Scientist: The target is a lipoyl-binding domain-containing protein from the PVC group: MKLKMKMPDLSANEAEIEVVRWLIEPGQAVKRGQPLVEVQTDKAVVEVEALATGVLVEHCVAPGAVVTVGQAIAVLEIAELP

The starting nanobody, numbered sequentially along its chain, is: QVQLVESGGGVVQAGGSLRLSCAASGSISNADILAWYRQAPGNVRRLVAAIIVADDDTNYEDSVRGRFTISRDNAENTVSLQMNSLKPEDTAIYYCNVDYYNRGLKKEYQSWGQGTQVTVSS

Predicted starting complex, target first:
């Protein structure tokens, strides 16, 4: 099953968030809480973490893109449970 | 740690409907993910439907999209799965799952119900 990961709320007052760089590439395994992408808010660079364990399938946004809270940023493939 | 109890399973004809309910012993409003999984005989447990609580976004396995609807009621602390147009391949034990992530501890906590059997006859 694929989960669409959206930009979380990183700051109460800033609407625009710039994508700085991806830390994980499509095809790589990720663990819940693992940093996926660095983003710039108004005053800080913040790491956005994987919301679930699985495989990163897609970057929905490129470095340099400006995104808002709730915009899709990644697709994760969720592993089956044994 | 919340306790989860599923209900609403049973035997139904193909094309029929069932509504599963999951009662939580405490608040689910601060969960990260609310989900239903299923396990058919001889198979692994697979994610069927999920709510990402922070953005209230729903996600479905391709085989159930358009037929199943996950929902929640924060006031009643319940998660539900409406299952329409049921097929024999939907036969499985259905499990409710509530996922919490503590960012400070970097630790995931999950609660599982005992499961409820759904059997779809042709």
């Amino acid at each position: 099953m694929k989960l669409k990961m959206k930009m979380p709320d990183l700051s109460a007052n800033e609407a625009e968030i710039e994508v700085v760089r991806w830390l994980i590439e499509p095809g790589q395994a990720v663990k819940r809480g693992q940093p996926l992408v660095e983003v710039q808010t108004d005053k800080a660079v913040v790491e956005v973490e994987a919301l679930a364990t699985g495989v990163l399938v897609e970057h929905c946004v490129a470095p340099g893109a400006v995104v808002t809270v709730g915009q899709a940023i990644a697709v994760l493939e969720i592993a089956e449970l044994p | 740690q919340v306790q989860l109890v599923e209900s609403g399973g049973g035997v139904v004809q193909a094309g029929g409907s069932l509504r599963l309910s999951c009662a939580a012993s405490g608040s689910i409003s601060n969960a990260d993910i609310l989900a239903w999984y299923r396990q058919a005989p001889g198979n692994v447990r697979r994610l069927v439907a999920a709510i990402i609580v922070a953005d209230d976004d729903t996600n479905y396995e391709d085989s159930v999209r358009g037929r199943f609807t996950i929902s929640r009621d924060n006031a009643e602390n319940t998660v539900s799965l409406q299952m329409n147009s049921l097929k024999p391949e939907d036969t499985a034990i259905y499990y409710c799952n509530v996922d919490y992530y503590n960012r400070g501890l970097k630790k995931e906590y999950q609660s599982w119900g005992q499961g409820t059997q759904v059997t779809v006859s042709s």

Colleague: All structures here are predicted, and every verdict on binding is computed from their interfaces, not measured.

Scientist: Is predicted binding better after Y109D in CDR3, or not?

Colleague: Not. It's far worse. Y109 has no persistent contact with the target, yet with aspartate there the complex can't be placed reliably. The contacts don't explain that, though the ring may support the loop's shape. The starting design remains the parent.

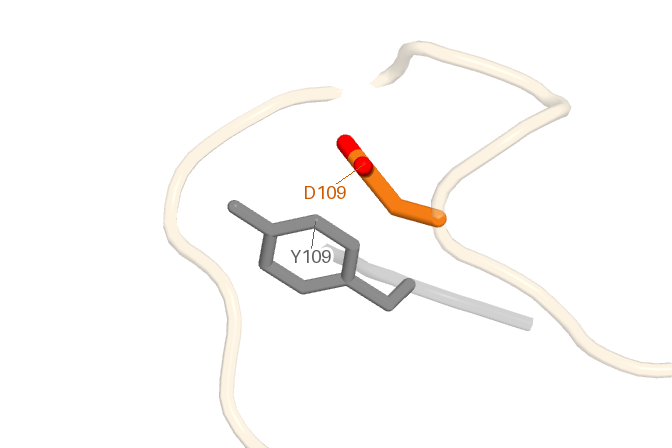
Y109D on the parent's pose, with the old side chain gray and the new one orange; target residues, blue in these close-ups, are too distant to appear. Here and below, any dashes link polar atoms that lie close in one sampled model; some don't hold up in repeat predictions, and the text doesn't count them.

Scientist: How's predicted binding affected by D57R in CDR2 with D99I in CDR3?

Colleague: Very negatively, and no dependable pose emerges. In the parent, D57 forms a salt bridge with target K6, and D99 with target R32. Arginine brings a like charge toward K6, and isoleucine can't pair with R32. Either could be responsible, and neither is kept.

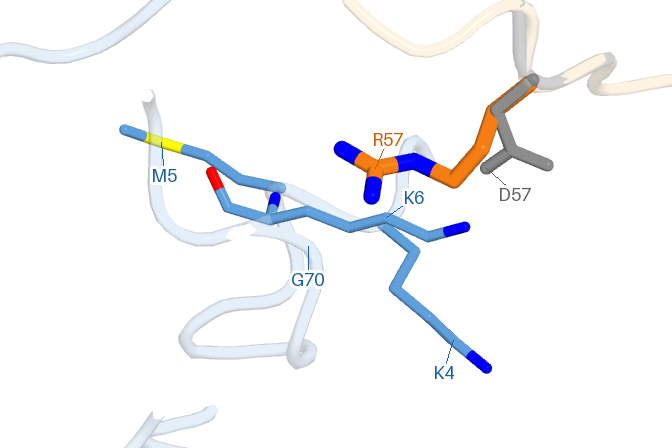
D57R on the parent's pose, beside target K4, M5, K6 and G70.

Scientist: What's D57S with E108R, in CDR3, likely to do to binding?

Colleague: Likely diminish it, and the placement becomes uncertain. Serine gives up the charge that pairs with target K6. E108 lies against target R32 in a salt bridge, so arginine there would presumably be repelled. The parent stays.

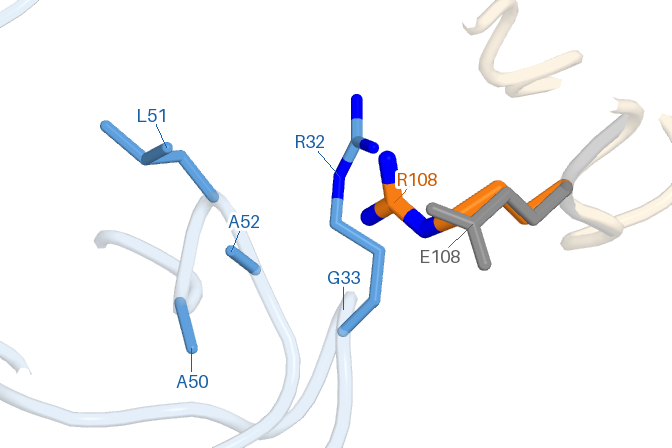
E108R on the parent's pose, near target R32, G33 and L51.

Scientist: Rate D55F in CDR2 with Y101W in CDR3 as positive, negative, or null for affinity.

Colleague: Positive, most likely. D55 rests against target K6, while phenylalanine reaches V69 and G70 as well. W101 covers target R32 and G33, as the tyrosine does. Larger rings plausibly bury more surface, though I can't divide the credit. This variant becomes the parent.

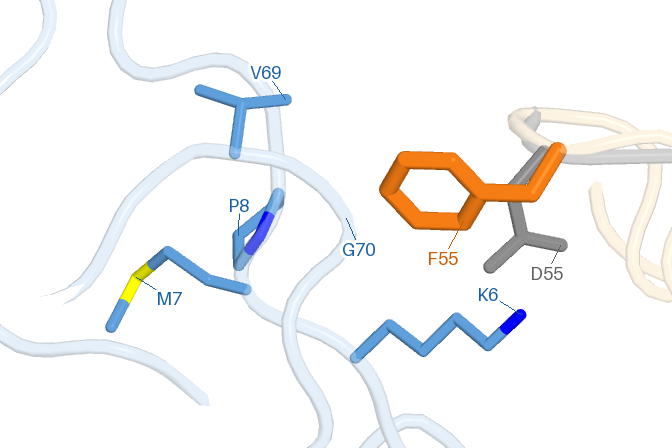
D55F beside target K6, P8, V69 and G70.

Scientist: Does D32S, in CDR1, improve predicted binding?

Colleague: It does. D32 has a salt bridge to target R32 in the starting design, but only grazes it in the current parent. Serine hydrogen-bonds to that arginine, and binder I52 gains contact with target L51. With binder D99 and E108 already supplying charge, a small neutral partner may fit better. S32 is carried forward.

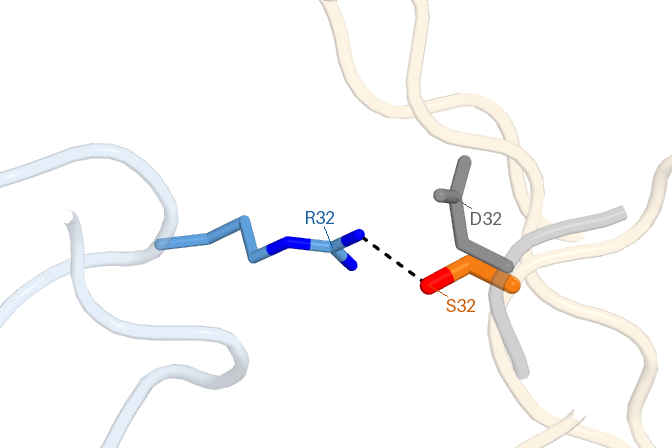
D32S next to target R32.

Scientist: How does S32E affect binding in the prediction?

Colleague: Negatively. Glutamate trades the hydrogen bond for a salt bridge with target R32, while binder I52 and D57 gain contact with target L3 and K6, respectively. Those gains don't explain the decline. Perhaps another acid crowds the ones already around R32. Serine stays.

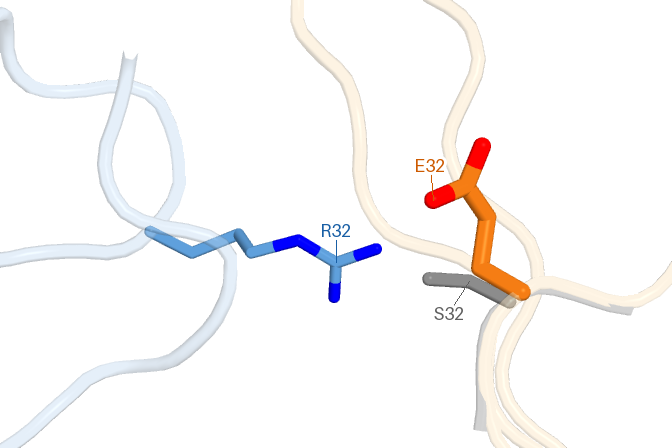
S32E next to target R32.

Scientist: What would you expect F55D with E108R to do to binding?

Colleague: Diminish it greatly, with no trustworthy pose left. The pair removes the ring lying on target K6, V69 and G70, and reverses a charge that pairs with target R32. Both variants containing E108R fare poorly, but neither isolates it. The parent is unchanged.

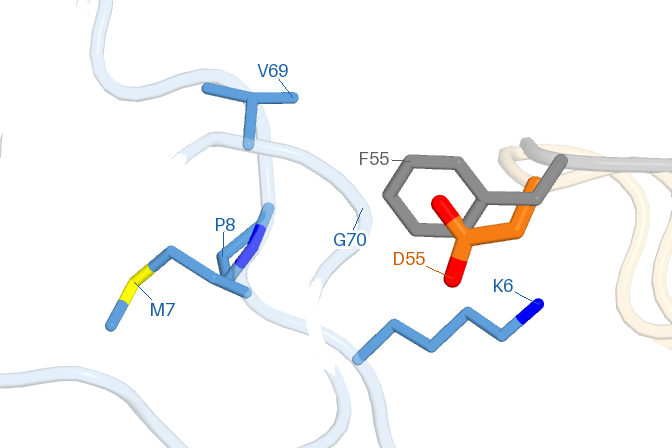
F55D on the parent's pose, near target K6, V69 and G70.

Scientist: Rate N59V in CDR2 with W101R for affinity: positive, negative, or null?

Colleague: Strongly negative, most likely, and the binder's position is unresolved. In the parent, N59 touches target L3 and hydrogen-bonds to the backbone of K4, which a valine side chain can't do. W101R replaces the ring over target R32 with a like charge. Both could hurt, and both are dropped.

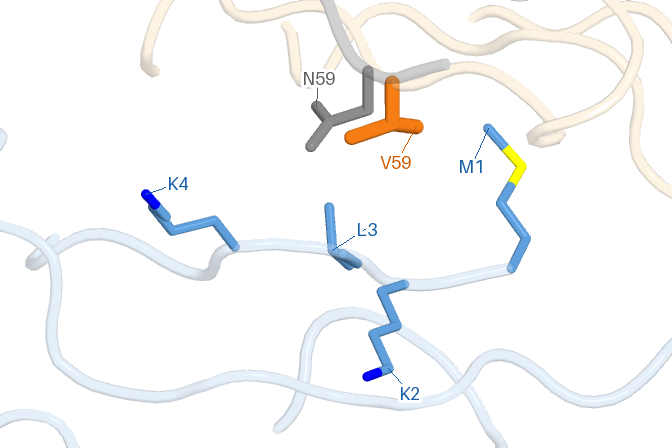
N59V beside target M1, K2, L3 and K4.

Scientist: Is predicted binding better after N59Y, or not?

Colleague: Not. It's much worse. Tyrosine keeps the hydrogen bond to the backbone of target K4, and extends the packing from L3 to M1 and K4. On contacts alone it looks like a gain, so they don't account for the result. The parent keeps N59.

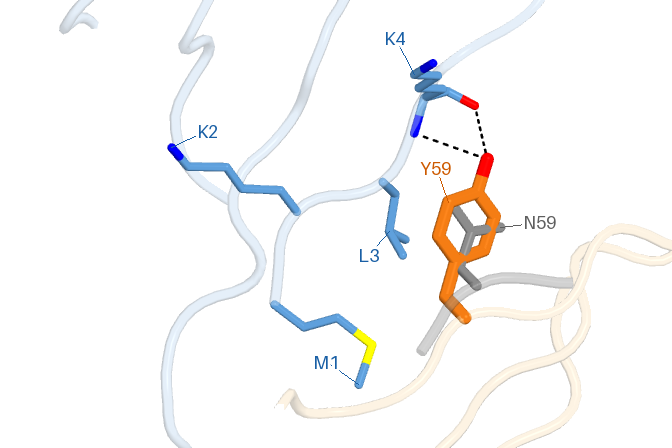
N59Y beside target M1, K2, L3 and K4.

Scientist: How's predicted binding affected by S32E with D57A?

Colleague: Very negatively, and the complex has no settled arrangement. Serine's hydrogen bond to target R32 goes, as does the acid facing target K6. S32E alone causes a smaller drop and keeps a pose, which suggests that losing D57 adds to the damage. Neither is kept.

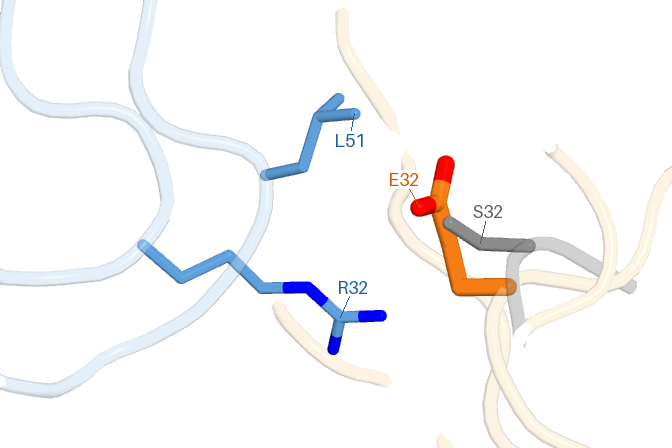
S32E near target R32 and L51.

Scientist: What's I33A in CDR1 with N59L likely to do to binding?

Colleague: Likely diminish it. I33 sits against target L51, whereas alanine only brushes L81. Leucine at 59 touches target M1 and L3 but loses the bond to K4's backbone. Binder Y37, V44 and R45 also lose contacts with the target's tail at E80 and L81. Gains between binder D57 and target K6, and binder K106 and target G33, apparently don't compensate. The parent stands.

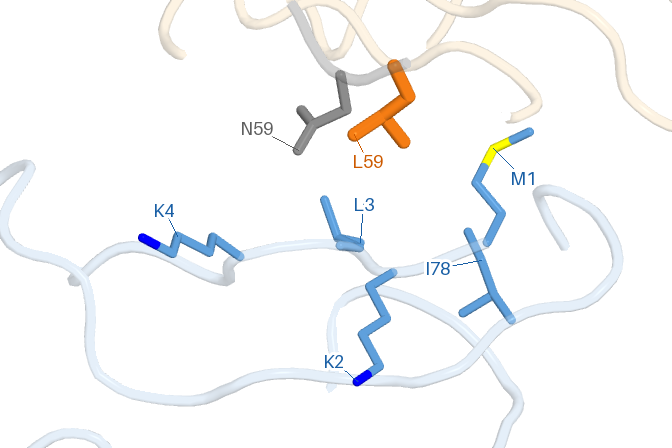
N59L among target M1, L3, K4 and I78.

Scientist: Would you rate D57F with N59G positive, negative, or null for affinity?

Colleague: Strongly negative, most likely, with no reliable placement. Phenylalanine can't form the salt bridge to target K6, and glycine has no side chain to offer L3 or K4. That probably loosens CDR2's hold on this target strand, so both are discarded.

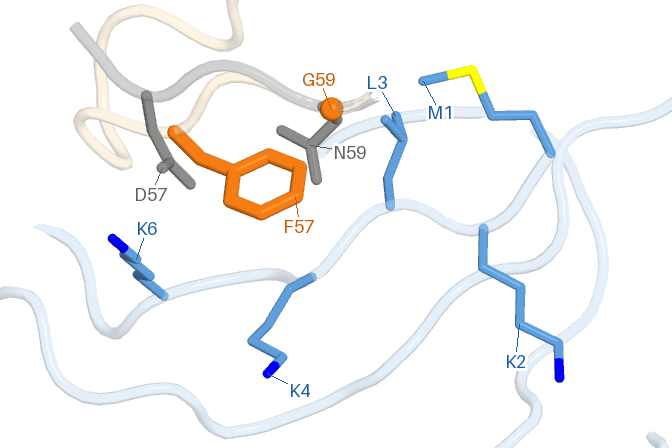
D57F and N59G on the parent's pose, along target M1 to K4 and K6.

Scientist: Is binding predicted to be better after I52Y and D57G, both in CDR2?

Colleague: No, far worse, and the binder sits differently. I52 touches target L51, while tyrosine meets M1, L3, I78 and L81 instead. G57 loses the salt bridge with target K6 and just skims L3. The ring's contacts belong to another pose, so they don't show a better fit to the original site. The parent stays.

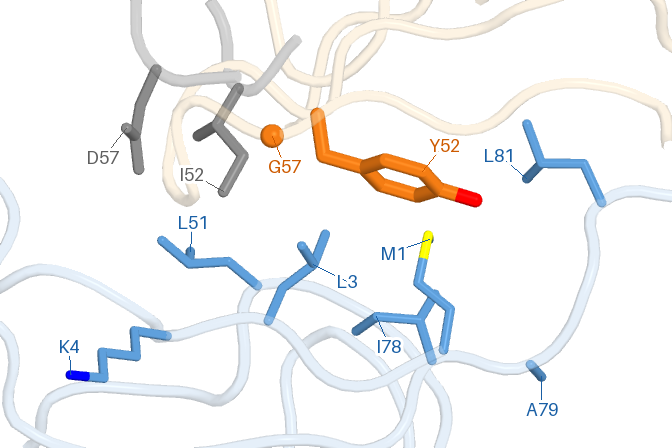
I52Y and D57G with target M1, L3, L51, I78 and L81.

Scientist: How do S32Y and D99W together affect predicted binding?

Colleague: Very negatively, and no convincing pose remains. Both positions face target R32, the serine with a hydrogen bond and the aspartate with a salt bridge. Aromatic rings can stack on arginine, but here they may be too bulky, and a complementary charge is lost. Neither goes forward.

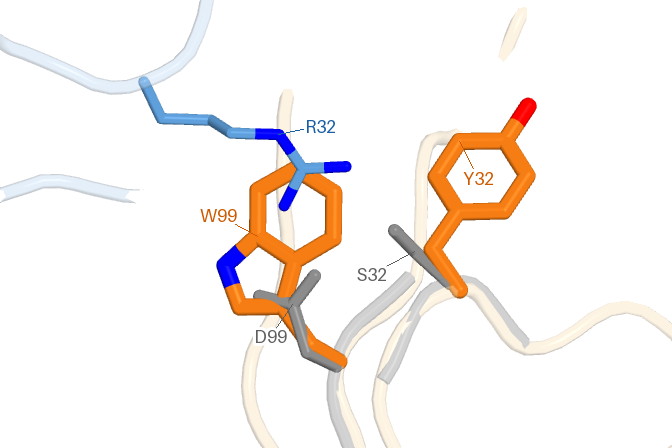
S32Y and D99W on the parent's pose, around target R32.

Scientist: What's A50P in CDR2 with D99T likely to do to binding?

Colleague: Likely diminish it sharply. A50 hardly reaches target M1 and L3. Proline does contact M1, but threonine loses the salt bridge to target R32 with nothing lasting in its place. Binder I33 leaves target L51, and binder R45 and R46 lose contacts with the target's tail. Backbone strain from proline or the missing charge could each contribute. The parent holds.

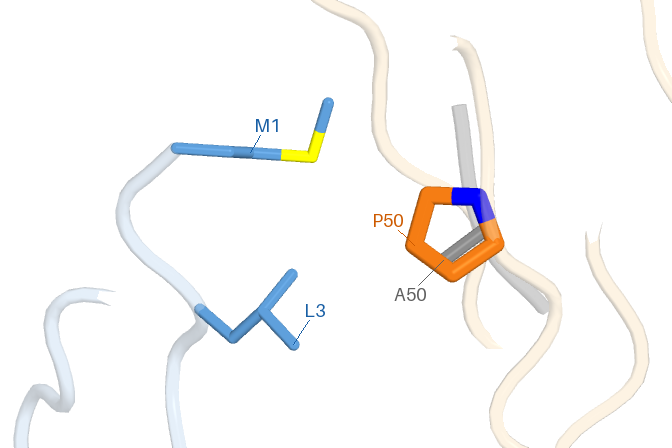
A50P beside target M1 and L3.

Scientist: Rate K106W, in CDR3, as positive, negative, or null for affinity.

Colleague: Negative, most likely. Lysine pairs with target E49, while tryptophan finds no stable partner. Binder D99 and W101 gain packing against target R32 and E49, respectively, but binder S32 loses its hydrogen bond and I52 leaves target L51. The positive charge seems more useful here than bulk, and K106 stays.

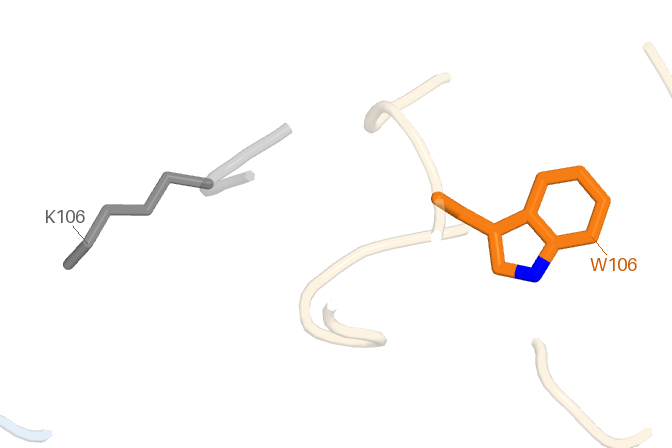
K106W with the parent laid onto the variant's pose, and no target residue near enough to draw.

Scientist: Is predicted binding better after A50L with N59Y, or not?

Colleague: Better, yes. Leucine lies against target M1 and L3, which alanine scarcely reaches. Tyrosine spans M1, K2 and L3 and keeps the bond to K4's backbone. At the target's tail, binder Y37 moves from L81 to P82, R45 also meets P82, and L47 gains a backbone hydrogen bond with E80. Binder I33 and V44 lose contact with target L51 and E80, respectively.

Since N59Y alone is far worse on the same parent, leucine makes the difference, perhaps by filling a gap beside the ring. No variant has A50L alone, so I can't say whether tyrosine helps. The pair becomes the parent.

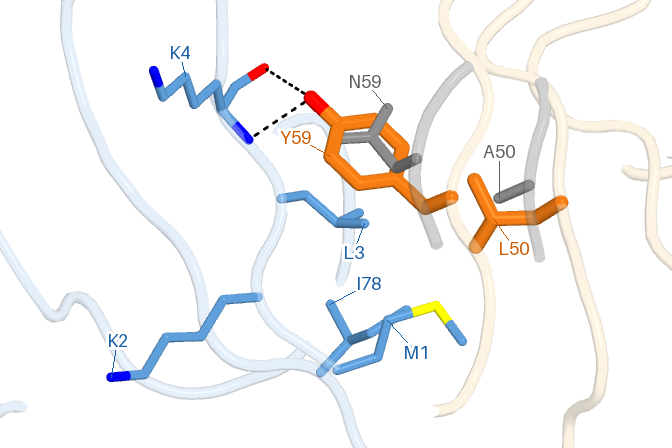
N59Y and A50L with target M1 to K4 and I78.

Scientist: How's predicted binding affected by I52W with F55L?

Colleague: Very negatively, and the pose becomes doubtful. I52 nestles against target L3 and L51, where tryptophan may be too large. Leucine may cover target K6, V69 and G70 less well than phenylalanine's flat ring. I can't separate those effects, and neither substitution is kept.

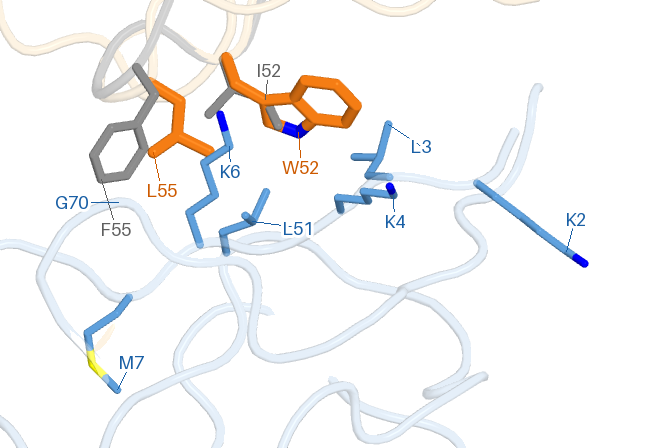
I52W and F55L on the parent's pose, near target L3, K6, L51 and G70.

Scientist: What's L50W likely to do to binding?

Colleague: Likely diminish it greatly. Leucine contacts target M1 and L3, but tryptophan ends up against E77, I78 and A79 in a different pose. The space probably accommodates a medium side chain and not a double ring. L50 stays.

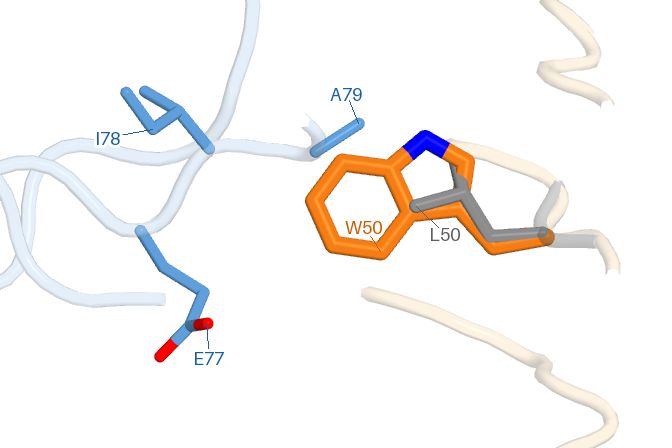
L50W with the parent laid onto the variant's pose, beside target E77, I78 and A79.

Scientist: Which design is best overall?

Colleague: The one carrying D32S, A50L, D55F, N59Y and Y101W. It has a confidently modelled interface and is predicted to bind far better than the start: QVQLVESGGGVVQAGGSLRLSCAASGSISNASILAWYRQAPGNVRRLVALIIVAFDDTYYEDSVRGRFTISRDNAENTVSLQMNSLKPEDTAIYYCNVDYWNRGLKKEYQSWGQGTQVTVSS

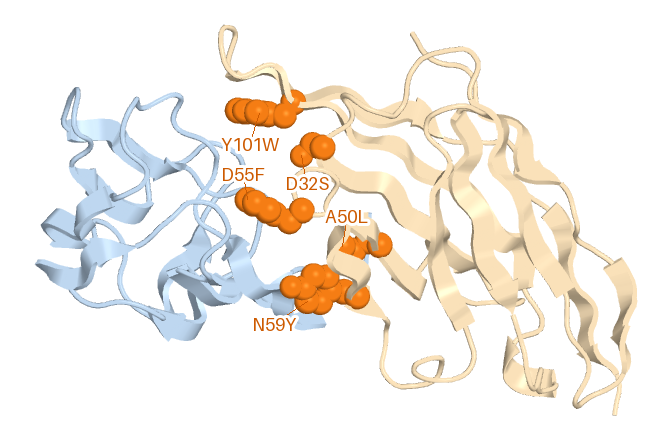
The whole final complex, with the target pale blue, the binder pale orange, and side chains that differ from the start as orange spheres.

Scientist: So what does this target want from a binder?

Colleague: The predictions favor complementary charges around a closely fitted hydrophobic patch. Target R32 takes the acids D99 and E108, a small hydrogen-bonding S32 and the ring of W101. Target K6 pairs with binder D57, and target E49 with binder K106. The evidence for D57, D99 and E108 comes from paired substitutions, so their individual shares are uncertain.

On target M1, L3 and L51, the predictions favor the medium aliphatic side chains of binder L50 and I52, with Y59 succeeding only alongside L50. Binder F55 supplies a ring over target K6, V69 and G70. Framework residues Y37, R45, R46, L47 and W112 hold the target's tail from E80 to P82, though binder E61 still sits near the like-charged target E80.

They disfavor removing or reversing the paired charges, glutamate at binder position 32, and oversized rings at 50 and probably 52. They also favor keeping binder Y109, despite its lack of steady contact with the target.